# Nanobody design against a Bacillota RNA polymerase sigma factor

The nanobody covers a largely helical surface of an RNA polymerase sigma factor from Bacillota, where aromatic and aliphatic side chains lie among acidic and basic ones. All structures and binding effects described here come from computation, and none is an experimental result.

Target sequence, possibly a single domain of the protein: MDVSSIADWLSLFFQGVEAVDHELTLLIKEARGGSEEAFSALVSRYKGQVFRHAYAMMNDRGEAEDVAQEAFVKAFYSLSKLDNDFAFVSWLTRIVSNLCYDRLKKNKKNKYVQMENLEQNSLRHSSSPIDSSNTKLIIQEAMKKLSFEHRSALVLRDVQGYSYEEISGILKIPIGTVKSRINTARGILKKELSRGDENE

Starting nanobody: QVQLAESGGGLVQPGGSLRLSCSASGGNGPIIDMGWYRQAPGKQRELVASILLFLRGATNYADSVKGRFTISRDNVEKRVYLEMNNLKPEDTAVYYCNAESFIDDYWGQGTQVTVSS

Here is the predicted structure of the unmutated complex.
Amino acid sequence: MDVSSIADWLSLFFQGVEAVDHELTLLIKEARGGSEEAFSALVSRYKGQVFRHAYAMMNDRGEAEDVAQEAFVKAFYSLSKLDNDFAFVSWLTRIVSNLCYDRLKKNKKNKYVQMENLEQNSLRHSSSPIDSSNTKLIIQEAMKKLSFEHRSALVLRDVQGYSYEEISGILKIPIGTVKSRINTARGILKKELSRGDENE
Amino acid sequence: QVQLAESGGGLVQPGGSLRLSCSASGGNGPIIDMGWYRQAPGKQRELVASILLFLRGATNYADSVKGRFTISRDNVEKRVYLEMNNLKPEDTAVYYCNAESFIDDYWGQGTQVTVSS
Repeated sequence: MDVSSIADWLSLFFQGVEAVDHELTLLIKEARGGSEEAFSALVSRYKGQVFRHAYAMMNDRGEAEDVAQEAFVKAFYSLSKLDNDFAFVSWLTRIVSNLCYDRLKKNKKNKYVQMENLEQNSLRHSSSPIDSSNTKLIIQEAMKKLSFEHRSALVLRDVQGYSYEEISGILKIPIGTVKSRINTARGILKKELSRGDENE
Repeated sequence: QVQLAESGGGLVQPGGSLRLSCSASGGNGPIIDMGWYRQAPGKQRELVASILLFLRGATNYADSVKGRFTISRDNVEKRVYLEMNNLKPEDTAVYYCNAESFIDDYWGQGTQVTVSS
């Protein structure tokens, strides 16, 4: 009778997330209890993921850095509101998403100032772009054509790797809406990237 | 792009003290964390101490220096200090200032700390 093998399997199956994330769970608990050292460790651990999320949404390094910093500040002062330790990553992700929304909404209202700056820069002779066919640049321009709602769902799925169910919880929308937004966003990107290929 | 200016290294006897200073200048984005790493000959670079430059300035220390070293910051200048007390021969290393943004790590040139009679 292979009792240890069966017990190990059941332990992994029913407690695998807790067992795998034990260090993270303790860290989150300590931070919720007021440990600033624990919170500093959470910042170090998640700064890259938070920045990549913000950058994929904002497509501007400075805006993404500002969002990332503000997200951790809000997280620091709001950590006691977290319902359980296992929700930390999705909770932080929602803070980032909301900050991106607010900034994109504000930037939309301030576009007149940007137009004046472009004129002052004399069309911004953007380095005689000897080669502006950079694949990253093409993808980033295509991302800009997505609405906030489509871009947000796409980023959470295809950049951050969340499941449809996780995204539904983060964005507070039905799972059917998540699937629809992702499918539409991918369709728009495919069309924009095919347009780039046609110019070859 | 970000430049780090280190000072304060040197030769000291066991039990002595040194104070390291590092400032960050330049660059376009926020520096979120600063501190020191050290590397002794033949060993890997290891964290000594770090401090966040925002919020309340949470600190982190290597176990080997807790109680002997103290990191502090000047919020206005993006500057940090490492007060090193009760120095031991095993503290002998090149000490590198480190600054982190959300995307990049920046490193100083290093300053030698030698603890020897």

Residues are numbered sequentially along each chain, not by an antibody scheme. Every mutation is in the binder, and each variant is built on and compared with the running best, initially the starting nanobody.

1. F54L+I103W is predicted to be very harmful. In the starting binder, Phe54 in CDR2 lies against the target's Phe72 and Val73, while Ile103 in CDR3 rests on the target's Phe51 and Arg61. Leucine offers less surface than the ring it replaces, and tryptophan needs much more room than isoleucine. Either could spoil the fit, but the variant has no reliable pose to show which does. Neither is kept.

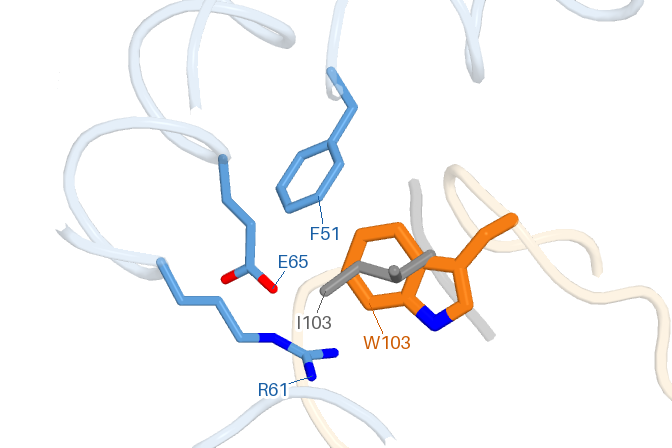
I103W near the target's Phe51, Arg61 and Glu65, with the old side chain in gray, the new one in orange and target residues in blue. Throughout, dashed lines are the polar contacts of just the one model drawn; a bond that most other predictions lack is treated as absent in the text.

2. For S101T+I103K, the predicted effect is strongly harmful. Both positions are in CDR3: the binder's Ser101 only grazes the target's Lys47, and Ile103 sits against the target's Phe51 and Arg61. A lysine at 103 would bring positive charge close to that arginine, a plausible source of trouble. The complex cannot be modelled with confidence, however, and the threonine may also contribute. The starting design stays.

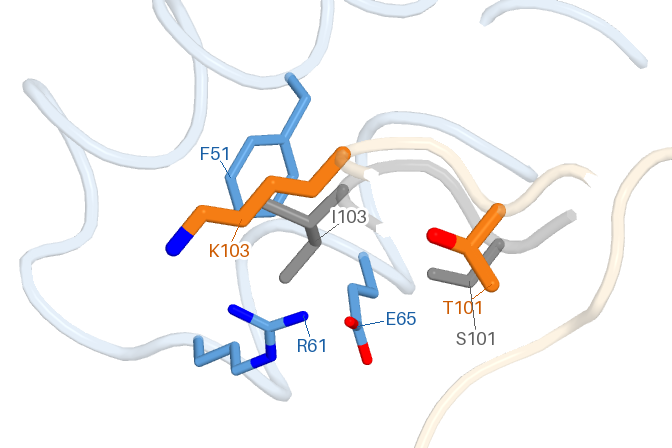
I103K+S101T, shown with the target's Phe51, Arg61 and Glu65.

3. G29N+D105Y is predicted to be harmful. The binder's Gly29 in CDR1 merely brushes the target's Glu65, and Asp105 in CDR3 has similarly faint contact with the target's Lys47. Such marginal contacts do not explain the result, and the variant gives no dependable pose. Both mutations are dropped.

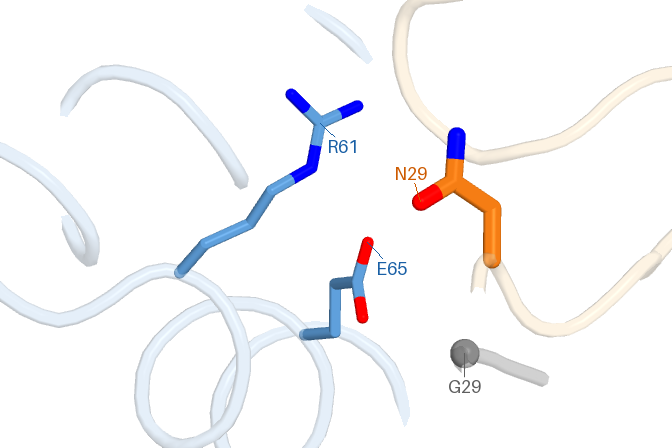
G29N beside the target's Arg61 and Glu65.

4. P30R+S101Q is predicted to be very helpful. The binder's Pro30 in CDR1 simply rests on the target's Glu65. Arg30 lies along the target's Glu65 and Asp66, forms a salt bridge with Asp66 and hydrogen bonds to Gln69. It also hydrogen bonds to the backbone of Glu65 and engages that residue through its own backbone. A long, positive hydrogen-bond donor is a natural match for this acidic patch.

In CDR3, where Ser101 hardly reaches the target's Lys47, Gln101 makes a backbone hydrogen bond to it and also hydrogen bonds to the target's Arg61. The binder gives up the packing of Arg56 on the target's Glu36 and of Ile103 on Arg61. The new polar network probably outweighs those losses, though the credit cannot be divided between the mutations. Both enter the running best.

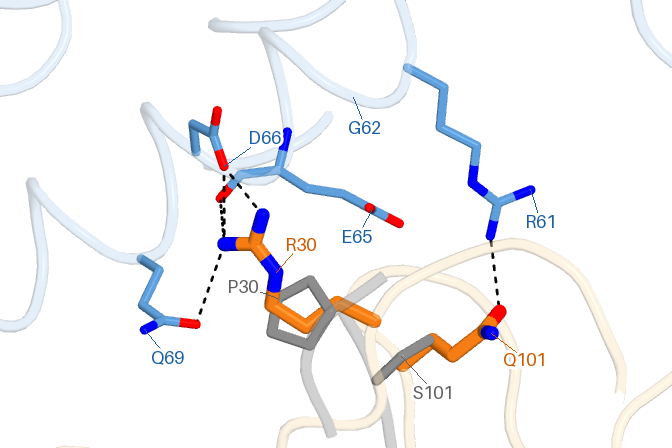
P30R+S101Q with the target's Arg61, Gly62, Glu65, Asp66 and Gln69.

5. L55K on its own is predicted to be severely harmful. The binder's Leu55 in CDR2 nestles against the target's Phe39, Val73 and Phe76, an entirely nonpolar group. A lysine here would have to shed water with no acidic partner among those residues, which may be why no convincing pose emerges. Leu55 is retained.

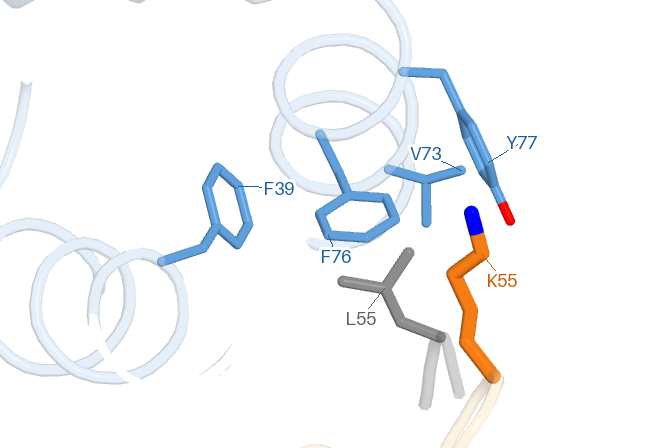
L55K laid onto the earlier design's pose, with the target's Phe39, Val73, Phe76 and Tyr77.

6. With F102D, the prediction is very harmful. The binder's Phe102 in CDR3 is surrounded by the target's Lys47, Phe51, Glu65, Ala68, Gln69 and Phe72, and its backbone hydrogen bonds to Lys47. The variant cannot be placed reliably. Aspartate would likely leave much of this pocket empty while putting negative charge near Glu65, so the phenylalanine appears to be an anchor. It stays.

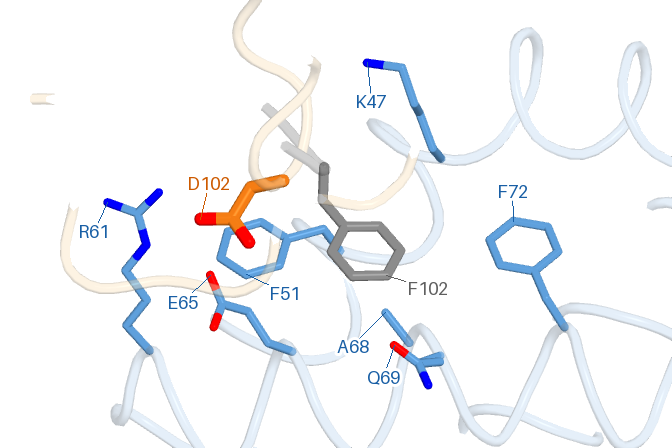
F102D superimposed on the earlier design's pose, among the target's Lys47, Phe51, Arg61, Glu65, Ala68, Gln69 and Phe72.

7. I32A is predicted to be strongly harmful. Ile32 in the binder's CDR1 leans on the target's Lys47, which alanine scarcely reaches. The effects spread: the binder's Gln101 loses its backbone hydrogen bond to Lys47, and Arg30 loses both its packing on the target's Asp66 and its hydrogen bond to the Glu65 backbone.

Some contacts appear, with the binder's Asp33 forming a salt bridge to Lys47, Glu100 packing against Lys47, and Arg30 against the target's Gln69. They evidently do not compensate. The bulk of Ile32 may help hold its neighbours in position, and it is kept.

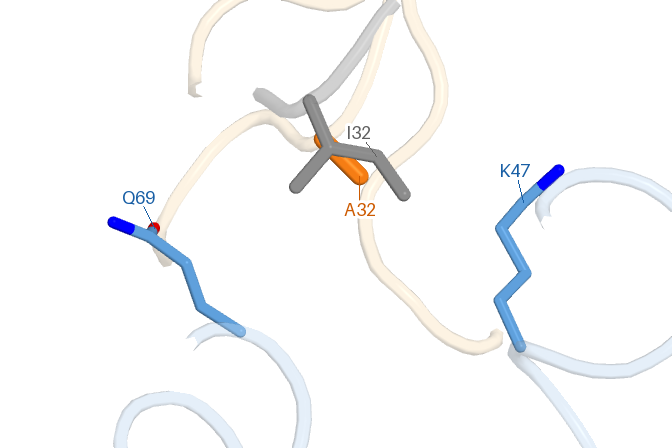
I32A with the target's Lys47 and Gln69.

8. F54L, now without a second mutation, is predicted to be harmful. In the running best, the binder's Phe54 spans the target's Val43, Gln69, Phe72 and Val73. Leucine keeps Gln69 and Phe72 but loses the valines, and the binder's Arg30 no longer packs against the target's Asp66. Being hydrophobic seems insufficient here, since the site appears to need the reach of the ring. Phe54 remains.

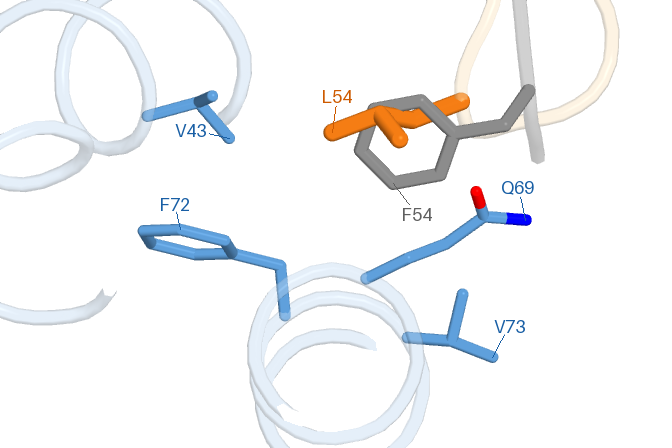
F54L against the target's Val43, Gln69, Phe72 and Val73.

9. The CDR3 pair E100Q+F102V is predicted to be highly harmful. Glutamine removes the charge behind the salt bridge from the binder's Glu100 to the target's Lys47. Valine, though nonpolar, is much smaller than the ring lodged among the target's Phe51, Ala68 and Phe72. An underfilled pocket would agree with variant 6, but there is no trustworthy pose and the two effects cannot be separated. Neither mutation is carried forward.

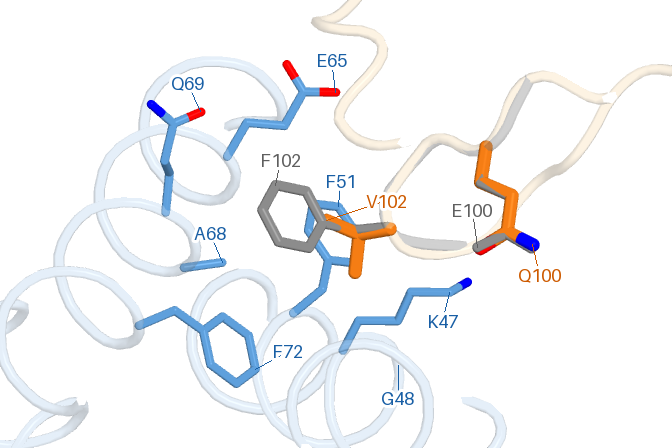
F102V+E100Q laid onto the earlier design's pose, with the target's Lys47, Gly48, Phe51, Glu65, Ala68, Gln69 and Phe72.

10. A58V is predicted to be helpful. The binder's Ala58 in CDR2 touches the target's Glu36, and valine keeps that contact while extending to the target's Phe76. The added nonpolar packing is the likely benefit. It comes despite the loss of salt bridges from the binder's Glu100 to the target's Lys47 and from the binder's Asp104 to the target's Arg61, suggesting that these are dispensable. Val58 joins the running best.

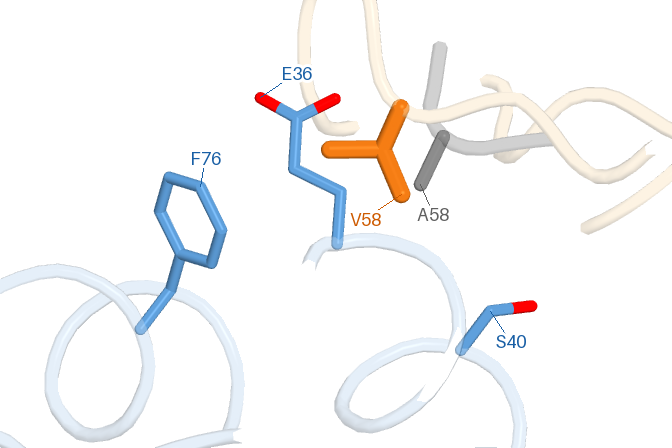
A58V near the target's Glu36, Ser40 and Phe76.

11. Combining N28E+V58R is predicted to be harmful. The binder's Asn28 in CDR1 makes a backbone hydrogen bond to the target's Arg61, whereas Glu28 is only just in contact with it. Arg58 preserves valine's packing on the target's Glu36 and Phe76 and adds a salt bridge to Glu36. The binder's Asp105 also gains one with the target's Lys47. Exposed salt bridges compete with water and may repay little, but either mutation could be responsible. Both are discarded.

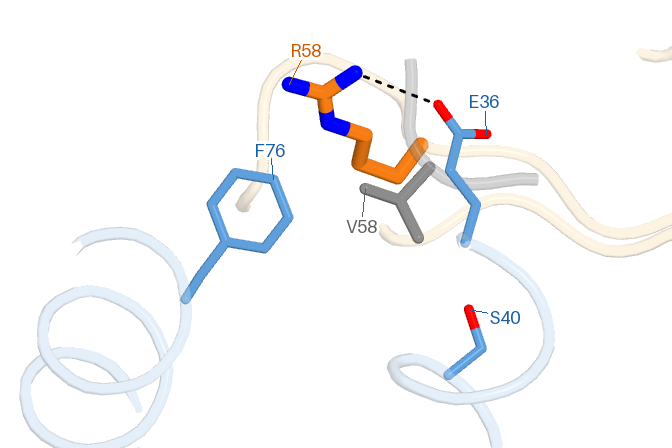
V58R with the target's Glu36, Ser40 and Phe76.

12. L55I is predicted to be harmless, leaving the design about level. Isoleucine meets the same target residues as leucine: Phe39, Val73 and Phe76. Elsewhere, the binder's Leu52 picks up Phe39 and Glu100 regains its salt bridge to the target's Lys47, while Phe102 loses its backbone hydrogen bond to that lysine. The patch seems to accept either branching pattern in a nonpolar side chain of this size. With no clear gain, the running best keeps Leu55.

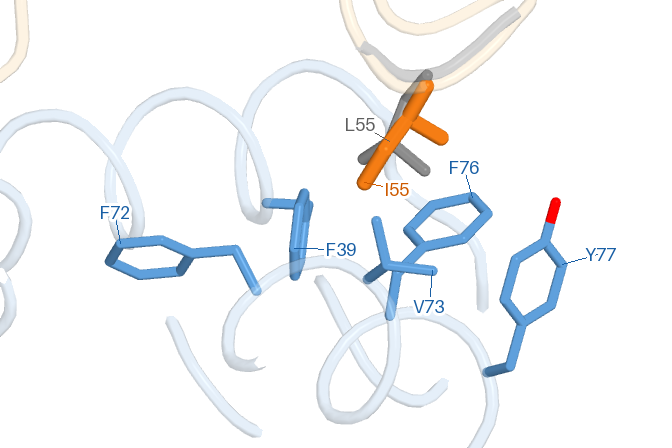
L55I among the target's Phe39, Phe72, Val73, Phe76 and Tyr77.

13. For I103M+D105S, the predicted effect is helpful. The binder's Ile103 lies on the target's Gly48 and Phe51, and methionine holds these while stretching to the target's Arg52. Neither aspartate nor serine at binder position 105 has a lasting contact. The binder's Leu52 gains packing on the target's Phe39, and Glu100 recovers its salt bridge to the target's Lys47.

A flexible, uncharged chain may suit position 103 better than the bulky tryptophan or charged lysine of variants 1 and 2. None of these was tried alone, though, and removing the charge at 105 could also matter. Both mutations pass into the running best.

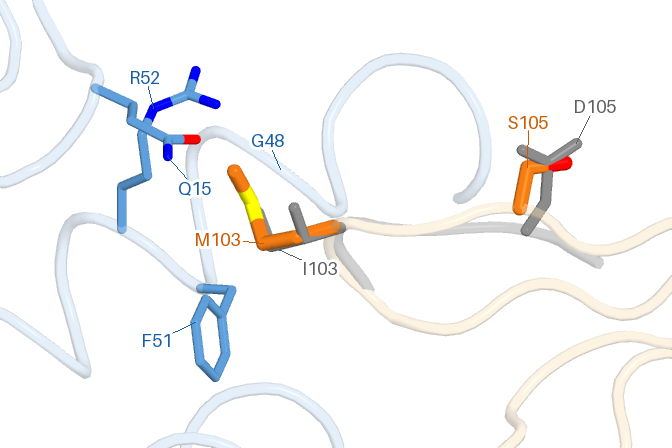
I103M+D105S with the target's Gln15, Gly48, Phe51 and Arg52.

14. G29H+L55N is predicted to be harmful. Where the binder's Gly29 skims the target's Arg61 and Glu65, histidine packs against Arg61 and hydrogen bonds to it, but the neighbouring Asn28 loses its own backbone hydrogen bond there. Asn55 keeps the target's Phe76 and gains packing and a hydrogen bond with Tyr77, at the expense of Phe39 and Val73. The binder's Arg56 also gains a salt bridge to the target's Glu36.

Poorer cover of the nonpolar patch would fit the other results at position 55, although His29 may share the blame. The running best is unchanged.

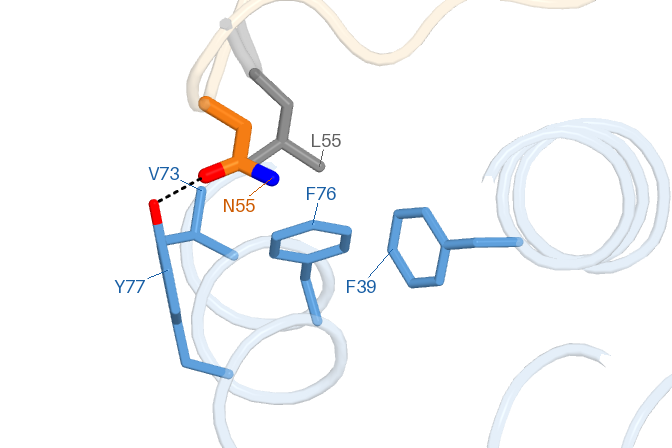
L55N with the target's Phe39, Val73, Phe76 and Tyr77.

15. The prediction for N28E+V58K is harmful. This time the binder's Glu28 retains the backbone hydrogen bond to the target's Arg61. Lys58 keeps the packing on the target's Glu36 and Phe76 and adds a salt bridge to Glu36, and the binder's Leu52 gains contact with the target's Ser40. The contacts alone do not account for the decline. Since variant 11 also contains N28E, a cost from Glu28 cannot be distinguished from a cost of positive charge at 58. Asn28 and Val58 stay.

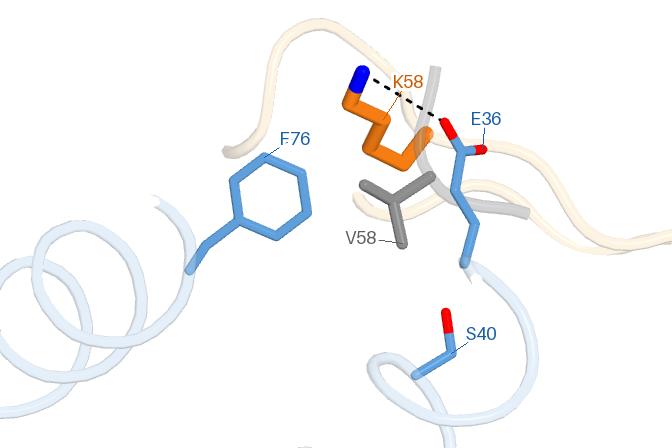
V58K beside the target's Glu36, Ser40 and Phe76.

16. R30I is predicted to be harmful. Isoleucine at binder position 30 keeps the packing on the target's Glu65 and the hydrogen bond that its own backbone makes there. It loses arginine's packing and salt bridge with the target's Asp66, along with the hydrogen bonds to Gln69 and the Glu65 backbone. The binder's Phe102 also loses its backbone hydrogen bond to the target's Lys47. This single mutation suggests that arginine's charged head contributes in its own right, and Arg30 is kept.

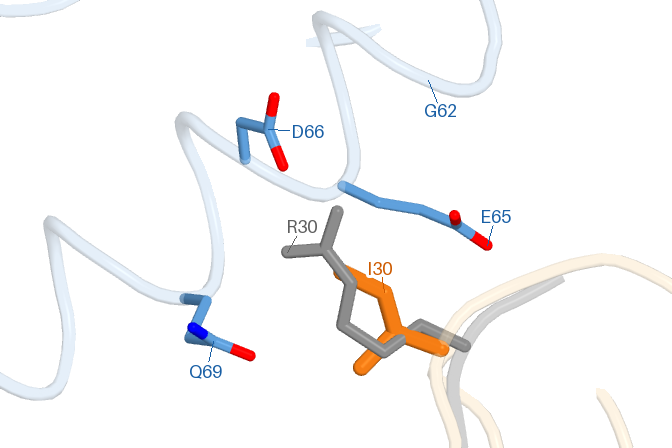
R30I with the target's Gly62, Glu65, Asp66 and Gln69.

The best design overall is variant 13, which carries P30R+A58V+S101Q+I103M+D105S. It is predicted to be a large improvement on the start, and its interface is modelled with confidence.

Final nanobody: QVQLAESGGGLVQPGGSLRLSCSASGGNGRIIDMGWYRQAPGKQRELVASILLFLRGVTNYADSVKGRFTISRDNVEKRVYLEMNNLKPEDTAVYYCNAEQFMDSYWGQGTQVTVSS

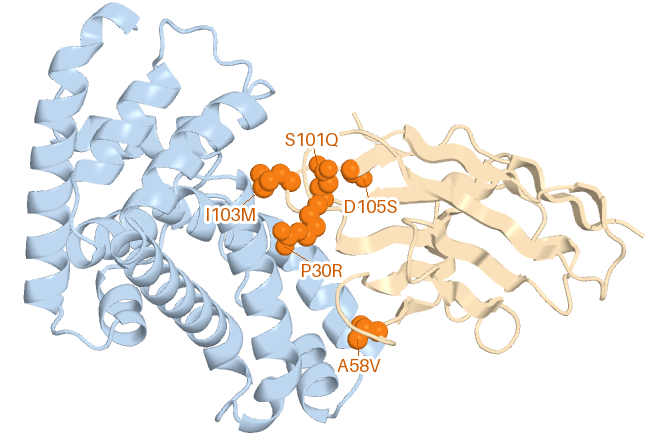
The whole final complex, with the target in pale blue, the binder in pale orange and side chains that differ from the start as orange spheres.

Against this target, the predictions favor close nonpolar packing with well-placed polar contacts alongside it. The binder's Phe102 fills the pocket around the target's Phe51, Ala68 and Phe72, and Phe54 spans Val43, Phe72 and Val73, so both are best left as large aromatics. Binder position 55 suits leucine or isoleucine against the target's Phe39, Val73 and Phe76. Position 58 does better with valine than alanine, and position 32 needs the bulk of isoleucine against the target's Lys47.

At the target's acidic Glu65 and Asp66, the predictions favor arginine at binder position 30. Gln101 by the target's Arg61 and Met103 by Phe51 and Arg52 are also worth keeping, though each is supported only as part of a pair. They argue against shrinking binder positions 32, 54 or 102, and against putting charge at 55 or 102. An extra salt bridge is no sure sign of progress either, as several variants gain one and are still predicted to fare worse.